# Minibinder against the PaaI family thioesterase from Oceanicaulis

The binder covers a mixed surface on the target: a strand edge with greasy and charged residues, neighbouring loops, and part of a helix that carries both acids and arginines. The target is a PaaI family thioesterase, and the sequence below may be one domain of it. No laboratory data went into this page; structures and binding effects alike are computer predictions.

Target sequence: MSLDIRLDAMRAELDGAVSRDTFWAKLKARIAILEEDRAVLDLAPAGSRCNLAGVVHGGESAAMLDQTCGLAANATAEGRWVTGKAELVYRAPVPGQTVIICEARVTHRTGRQARVEGTVRAVDDDTALVTARMTFIRLREQN

Starting binder, 63 residues: MKKRFVFTKEEIDELYKKLKEKQKKFKKSIKKNGKPTKKAQEEFEEDVNKIYDEAYEKVEKKK

Co-folded model of the target and the binder:
């Protein structure tokens, strides 16, 4: 299956998932880039992402990083790759009224594991506010 | 065939330039007044949504 066909299939699956009660639908992310071993999701400001202080909840940052890193790991690879391990560093608060850019890139891949690095930043600042180092594990699908 | 993106590099650069301008305007509003008014916040969010909607609509028409 060509790279373009895999990317189109993944985009179609995500578009279909919006009409269902899924985490993807809840996240309300916009795909900016989806390519081999790389994904960028943009997230518009929303109060529903924020803690009581008006800062993006740490769990929301973790979720957007997991989703974006998962897209990078799965976009063009054979098999299904699922989160095995995540290490997050909360370097600075993510302001709640901010357009957020979440980028992920696969840095190393074997037949069984994909190591992915992710960052969360504001659209108008190159500073990484939250970073992730993740390992994805390839499932054996024998059904 | 070229790799598939939702946006090309030029489209991303243009999109982010527009978003940066709106983000900076909104930040100036906060610094001047201490916090945004409800109206200013709603206008910012609407402007952001419109910028994204226009960008995606343009990509869809190219297909």

The binder had an N-terminal loop followed by two helices. In the starting model, its loop ran beside target Ala32, with Arg4 paired to target Asp8. Helix 1 placed Tyr16 against target Asp42, Ile101 and Val123, and Gln23 near target Gln97 to Val99. Helix 2 set Phe44 on target Pro45, and Tyr52 and Tyr56 around target Arg30. Each step below was compared with the incumbent, the best design so far.

## 1. F7N + Y16L

This step changed loop residue Phe7 and helix 1 residue Tyr16. Predicted binding was far weaker, and the starting design stayed the incumbent. Phe7 had packed on target Ala32 and shared a backbone-to-backbone hydrogen bond with it; Tyr16 had hydrogen-bonded to target Asp42 and packed on Asp42, Ile101 and Val123. The variant's binding position could not be modelled reliably, so its new contacts are unknown. One likely factor is that leucine is greasy but cannot offer Asp42 a side-chain hydrogen bond.

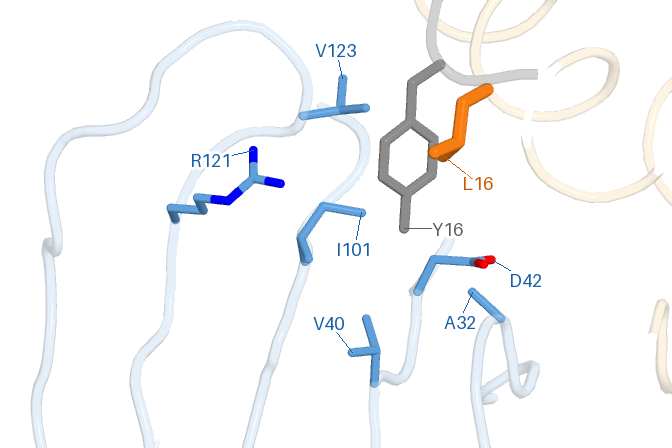
Close-up of Y16L, with the old side chain in gray, the new one in orange and target residues, including Asp42, Ile101 and Val123, in blue. Here and below, any dashes link polar atoms that lie close in one sampled model; some don't hold up in repeat predictions, and the text doesn't count them.

## 2. F5N + F26Y + E45R + Y52M

One replacement fell in the loop, one in helix 1 and two in helix 2. The modelled interface improved, and all four were carried forward. Phe5 had only grazed target Leu34; Asn5 packed on Ile33 and hydrogen-bonded to Glu35 and to the backbone of Leu34. Tyr26 kept the packing on target Gln97. Arg45 packed on Pro45 and hydrogen-bonded to Gln97, where Glu45 had made little contact. Met52 gave up Tyr52's hydrogen bond to Asp42 but packed on Asp42 and Ala44. Asn5's polar side chain probably suited its surroundings better than phenylalanine, though the four effects were not separated.

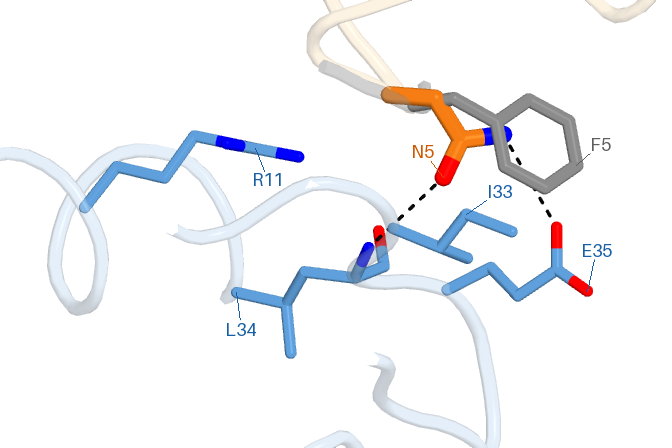
Close-up of F5N beside target residues Arg11, Ile33, Leu34 and Glu35.

## 3. Y16Q + Y26A

Both replacements sat in helix 1. Computed binding went down sharply, and the incumbent was kept. Tyr16 had held target Asp42, Ile101 and Val123, while Tyr26 had packed on target Gln97. No dependable placement emerged for the variant. Glutamine can still hydrogen-bond but has no aromatic ring, which may have mattered at position 16; the loss of Tyr26's bulk could have contributed as well.

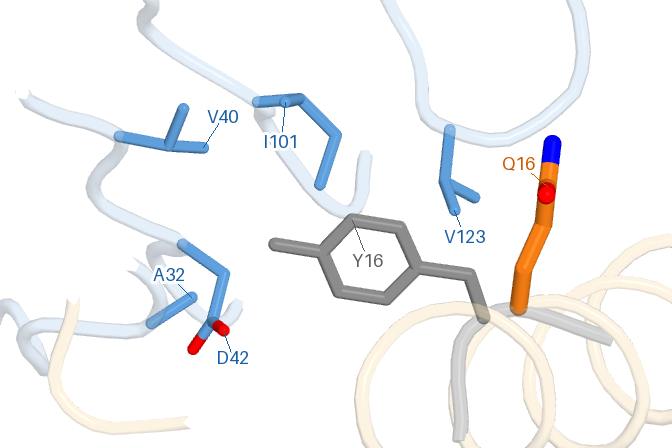
Close-up of Y16Q, the variant laid onto the earlier design's pose, near target residues Asp42, Ile101 and Val123.

## 4. Q23T + M52Q

Here helix 1 and helix 2 each took one replacement. The variant was expected to be a much weaker binder, so neither was kept. Gln23 had hydrogen-bonded to the backbone of target Gln97 and Val99 and packed on Thr98, Val123 and Asp124; Thr23 packed only on Asp124. Gln52 gained a hydrogen bond to target Asp42 and still packed on Ala44. Contacts from Lys24, Tyr26 and Gln41 to the target also disappeared. Glutamine is more polar than methionine, which may have suited this packed spot poorly.

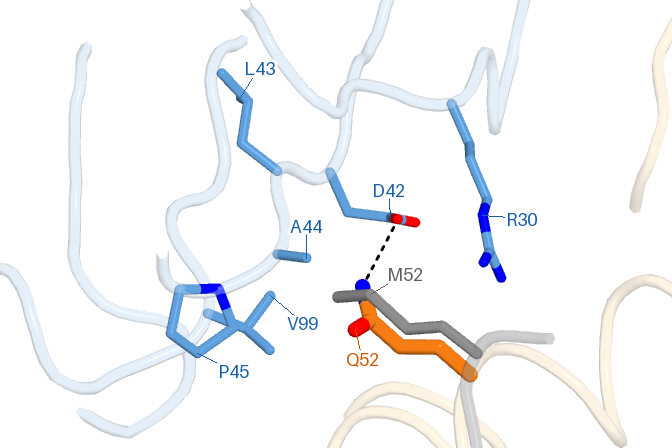
Close-up of M52Q beside target residues Asp42, Ala44, Pro45 and Val99.

## 5. R4Y + F7W

Both replacements were in the N-terminal loop. Predicted binding was weaker, and the incumbent stood. Arg4 had only brushed target Asp4, Leu7, Arg11 and Leu34, whereas Tyr4 packed on Arg11 and Ile31. Trp7 kept Phe7's packing on Ala32. Elsewhere, Asn5 no longer packed on Ile33 and Gln41 lost its hydrogen bond to Gln97. The extra aromatic bulk may have disturbed the loop, but the data do not say which replacement was responsible.

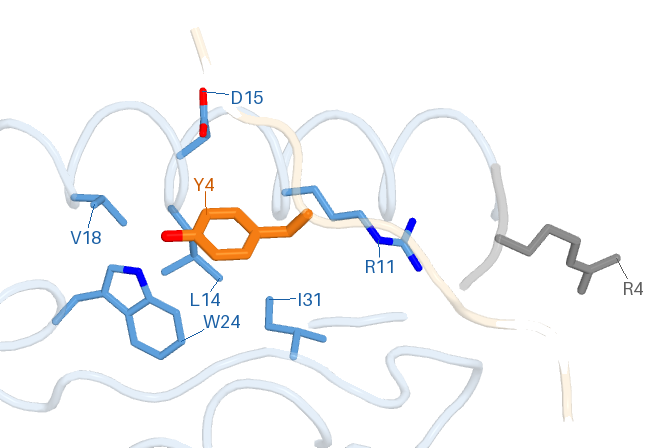
Close-up of R4Y, the old binder laid onto the new pose, with target residues including Arg11, Asp15 and Ile31.

## 6. R4S + N5D + Q23K + D53A

This step touched two loop residues and one in each helix. The modelled interface deteriorated badly, and nothing was carried forward. The incumbent's Asn5 had bonded to target Glu35 and the Leu34 backbone, Gln23 had held the stretch around Thr98, and Asp53 had formed a salt bridge with target Arg30. The variant had no trustworthy docked arrangement. Asp5 would bring a negative charge towards Glu35, a plausible penalty among four changes that cannot be told apart.

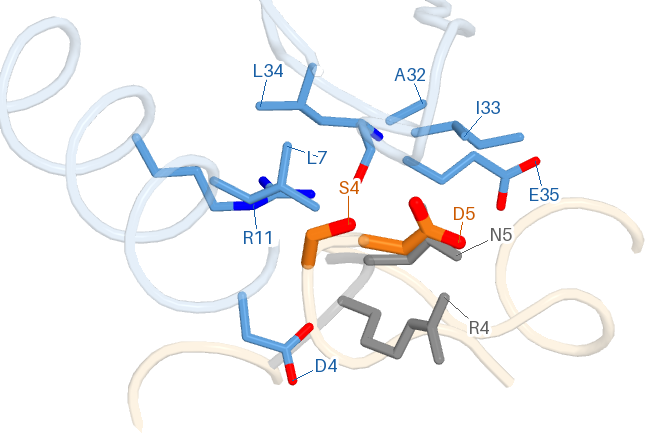
Close-up of R4S and N5D, the variant laid onto the earlier design's pose, near target residues Asp4, Arg11, Ile33, Leu34 and Glu35.

## 7. R4Q + L19F + F44P + R45N

The loop, helix 1 and two adjacent positions in helix 2 changed together. Computed binding fell by a large margin, leaving the incumbent in place. Leu19 had packed on target Val99 and Val123, Phe44 on Pro45 and Gln97, and Arg45 on Pro45 with a hydrogen bond to Gln97. The model gave no reliable position for their replacements. Proline is smaller than phenylalanine and not aromatic, so weaker packing at position 44 is one possible cause.

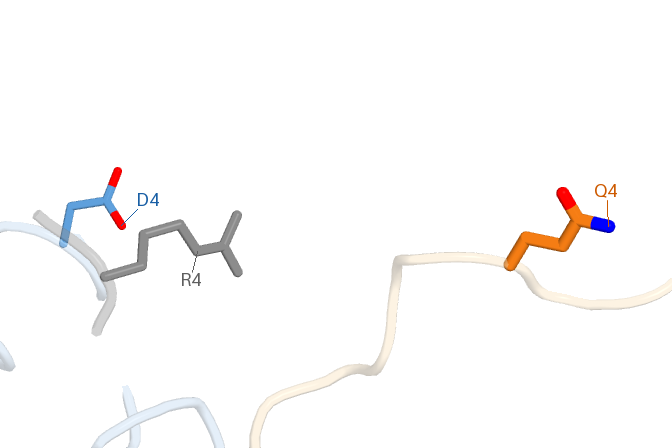
Close-up of R4Q, the variant laid onto the earlier design's pose, with target residue Asp4.

## 8. Y16G + N49H

One replacement was in each helix. A far weaker binder was predicted, and the incumbent did not change. Tyr16 had joined a hydrogen bond to target Asp42 with packing on Asp42, Ile101 and Val123; Asn49 had made only slight contact with Ala44. The variant's pose was too uncertain to read. Glycine has no side chain to replace what tyrosine supplied, which probably hurt, although His49 was never tested apart from it.

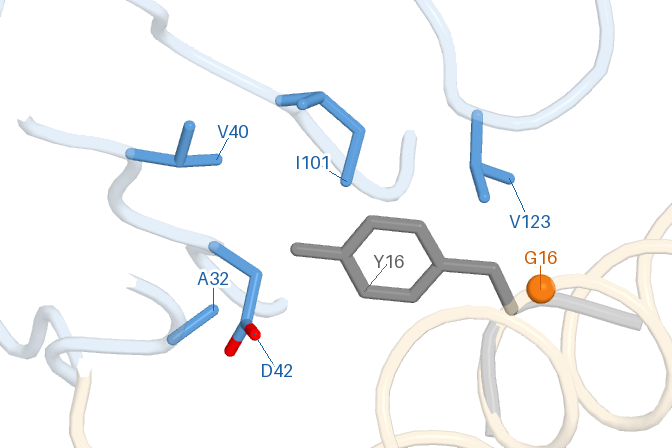
Close-up of Y16G, the variant laid onto the earlier design's pose, near target residues Val40, Asp42, Ile101 and Val123.

## 9. R4G + I12L

The loop and the start of helix 1 each received one replacement. Predicted binding was stronger, and both became part of the incumbent. Gly4 made a hydrogen bond from its own backbone to target Arg11, where Arg4 had made only passing contacts. Leu12 packed on Ala32 and Ile33, while Ile12 had barely reached Ala32. Phe7 lost its packing on Ala32. Glycine brings neither bulk nor positive charge near Arg11, which may have helped, but the pair was not split.

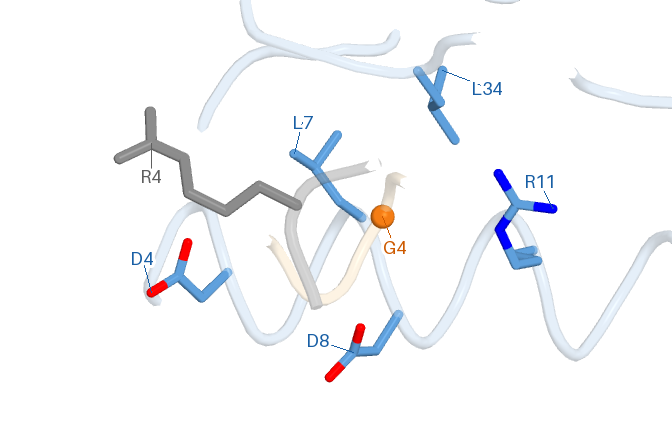
Close-up of R4G beside target residues Asp4, Leu7, Asp8, Arg11 and Leu34.

## 10. Q23R + Y56F

This step altered helix 1 at position 23 and helix 2 at position 56. The variant was expected to be a far weaker binder, and the incumbent remained. Arg23 kept a hydrogen bond to the Gln97 backbone and added a salt bridge with target Asp124, but lost contact with Val99 and Val123. Phe56 still packed on Arg30 and Ile31, without Tyr56's hydrogen bond to Asp42. Phenylalanine lacks the hydroxyl needed for that bond, a likely part of the loss.

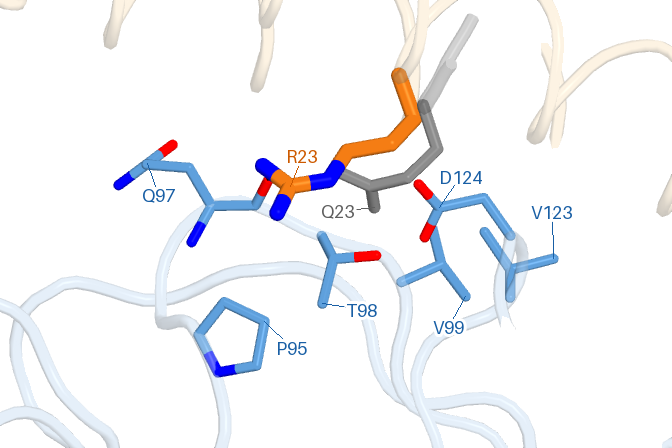
Close-up of Q23R beside target residues Gln97, Thr98, Val99, Val123 and Asp124.

## 11. K3H + G4K + M52N + Y56D

Two replacements lay in the loop and two in helix 2. Computed binding went down steeply; all four were dropped. Lys3 had packed on target Asp8, and Gly4 had bonded through its backbone to Arg11. Met52 had packed on Asp42, Leu43 and Ala44, and Tyr56 had hydrogen-bonded to Asp42. No convincing pose was available for the variant. Asp56 would place a negative charge near Asp42, which offers one tentative explanation.

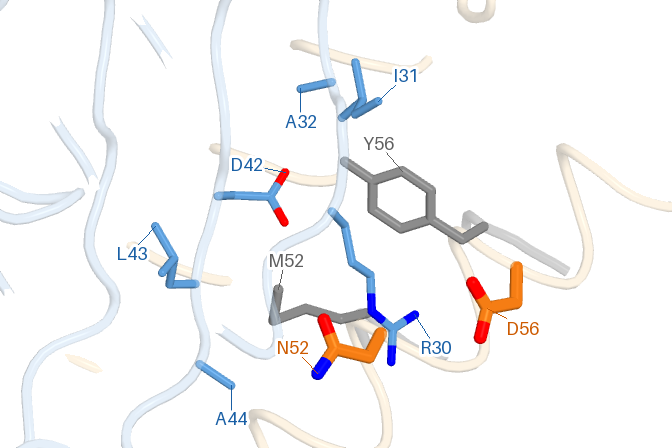
Close-up of M52N and Y56D, the variant laid onto the earlier design's pose, with target residues including Arg30, Asp42 and Ala44.

## 12. Y16R + F44E

Each helix exchanged an aromatic residue for a charged one. The modelled interface became much worse, and the incumbent was retained. Arg16 formed a salt bridge with target Asp42 and packed on Ile101, but also came close to positively charged Arg121. Glu44 kept contact with Gln97 and lost Pro45. The salt bridge evidently did not rescue the pair; losing two aromatic rings may explain why.

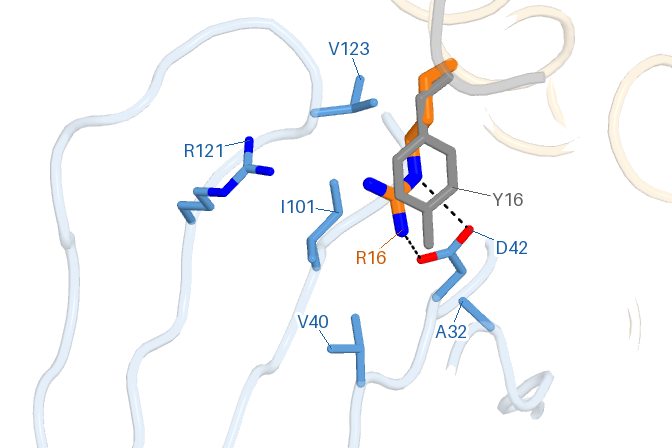
Close-up of Y16R beside target residues Asp42, Ile101, Arg121 and Val123.

## 13. K3G + Q23I

The loop and helix 1 changed once each. The modelled interface improved, and both replacements were carried forward. Gly3 only skimmed Asp4, Leu7 and Asp8, where Lys3 had packed on Asp8. Ile23 packed on Thr98 but gave up Gln23's hydrogen bonds to the Gln97 and Val99 backbone. Elsewhere, Tyr16 and Lys20 packed on Val123, and Tyr26 hydrogen-bonded to Gln97. With contacts both lost and gained, the interface alone does not clearly explain the improvement.

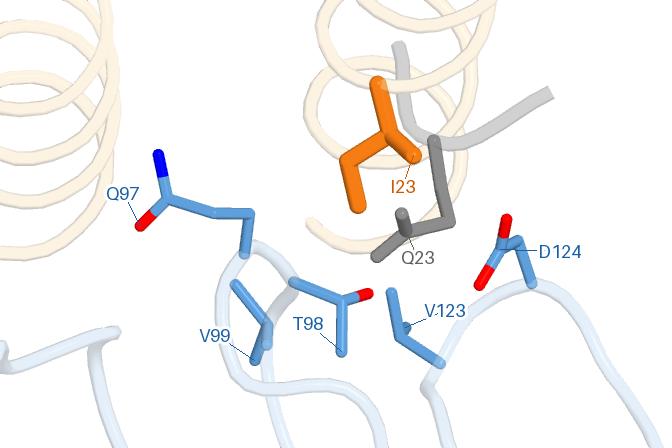
Close-up of Q23I beside target residues Gln97, Thr98, Val99, Val123 and Asp124.

## 14. F44Y + N49H + Y56A + E60A

All four replacements were in helix 2. Predicted binding was far weaker, so the incumbent held. Tyr44 hydrogen-bonded to the Gln97 backbone instead of packing on Gln97. His49 packed on Ala44 but lost Asn49's bond to the Pro45 backbone. Ala56 scarcely met Arg30, and Ala60 removed a glutamate that had sat near like-charged Asp15. Alanine is too small to replace Tyr56's packing and hydrogen bond, probably one source of the loss.

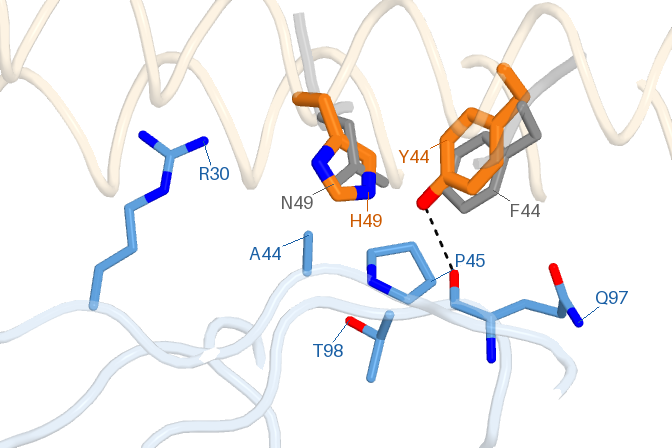
Close-up of N49H and F44Y beside target residues Ala44, Pro45, Gln97 and Thr98.

## 15. G4K + R45E

The loop and helix 2 took one replacement each. Computed binding went down, and neither was kept. Lys4 retained the backbone hydrogen bond to Arg11 and added a salt bridge with target Asp4. Glu45 still packed on Pro45 and Ala46, bonded to Gln97, and gained a bond to the Gly47 backbone. Tyr26 and Gln41, however, lost their hydrogen bonds to Gln97. Lys4 also put a positive charge near Arg11, which may have offset its new salt bridge.

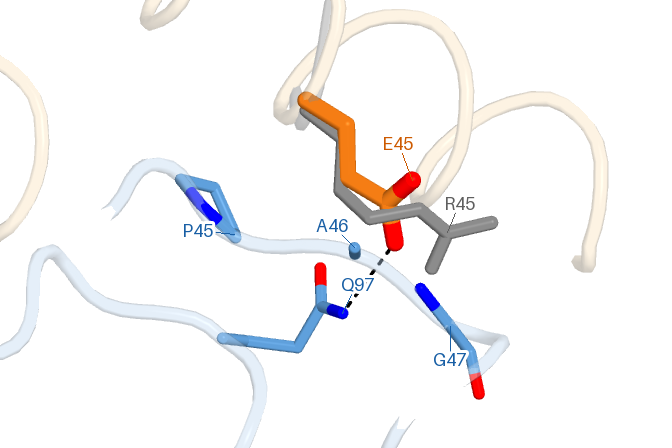
Close-up of R45E beside target residues Pro45, Ala46, Gly47 and Gln97.

## 16. G4M + K20N

This step combined a loop replacement with one in helix 1. A much weaker binder was predicted, and the incumbent was unchanged. Gly4 had hydrogen-bonded to target Arg11 through its backbone, and Lys20 had packed on Val123 and Asp124. The variant could not be placed with confidence. Asn20 lacks lysine's positive charge near Asp124, a possible cost, but Met4's share is unknown.

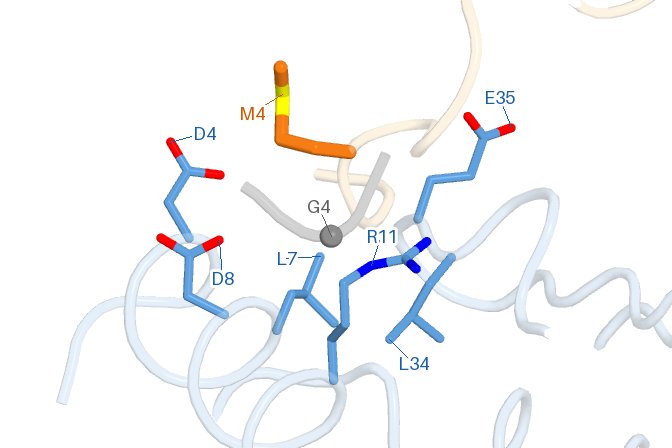
Close-up of G4M, the variant laid onto the earlier design's pose, near target residues Asp4, Leu7, Asp8, Arg11 and Leu34.

## The overall best design

The best design was the one reached at step 13. It combined K3G, R4G, F5N, I12L, Q23I, F26Y, E45R and Y52M, and its predicted binding was far stronger than the starting design's.

Final binder: MKGGNVFTKEELDELYKKLKEKIKKYKKSIKKNGKPTKKAQEEFREDVNKIMDEAYEKVEKKK

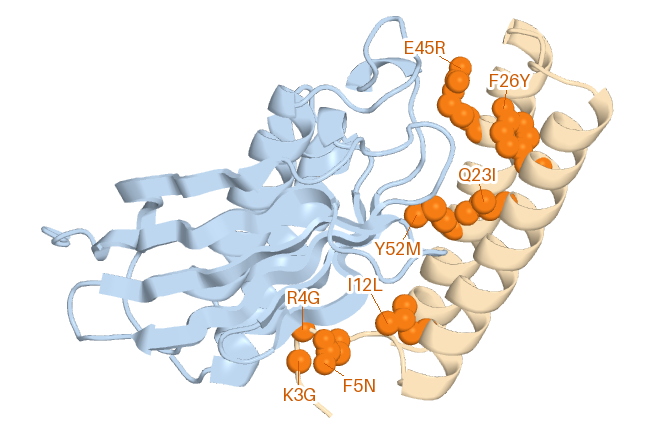
The whole final complex, with the target in pale blue, the binder in pale orange and side chains that differ from the start as orange spheres.

## What this target wants from a binder

The predictions favor tyrosine at binder positions 16 and 56, where it can both pack and hydrogen-bond to target Asp42. Leucine, glutamine, glycine and arginine at 16, and phenylalanine, aspartate and alanine at 56, all came with large predicted losses, though always alongside other replacements. Between them, position 52 appears to suit greasy methionine better than glutamine or asparagine.

Around target Pro45 and Gln97, the best design used Phe44, Arg45 and Tyr26. Proline, glutamate and tyrosine at 44 all appeared in losing combinations, as did asparagine and glutamate at 45. At position 23, near Thr98, isoleucine was in an improved design, while threonine, lysine and arginine were in much weaker ones. An added salt bridge is therefore no guarantee of a better prediction.

In the loop, a compact glycine at 4 and a neutral, polar asparagine at 5 look favorable, with Leu12 packing on Ala32 and Ile33 nearby. Bulk or positive charge at 4, and negative charge at 5 near Glu35, are best avoided. Lys20 and Lys27 near Asp124, and Asp53 paired with Arg30, are sensible charges to keep, although Lys27 was never varied and the other two changed only in company. Because every step combined replacements, these preferences are leads to test one at a time.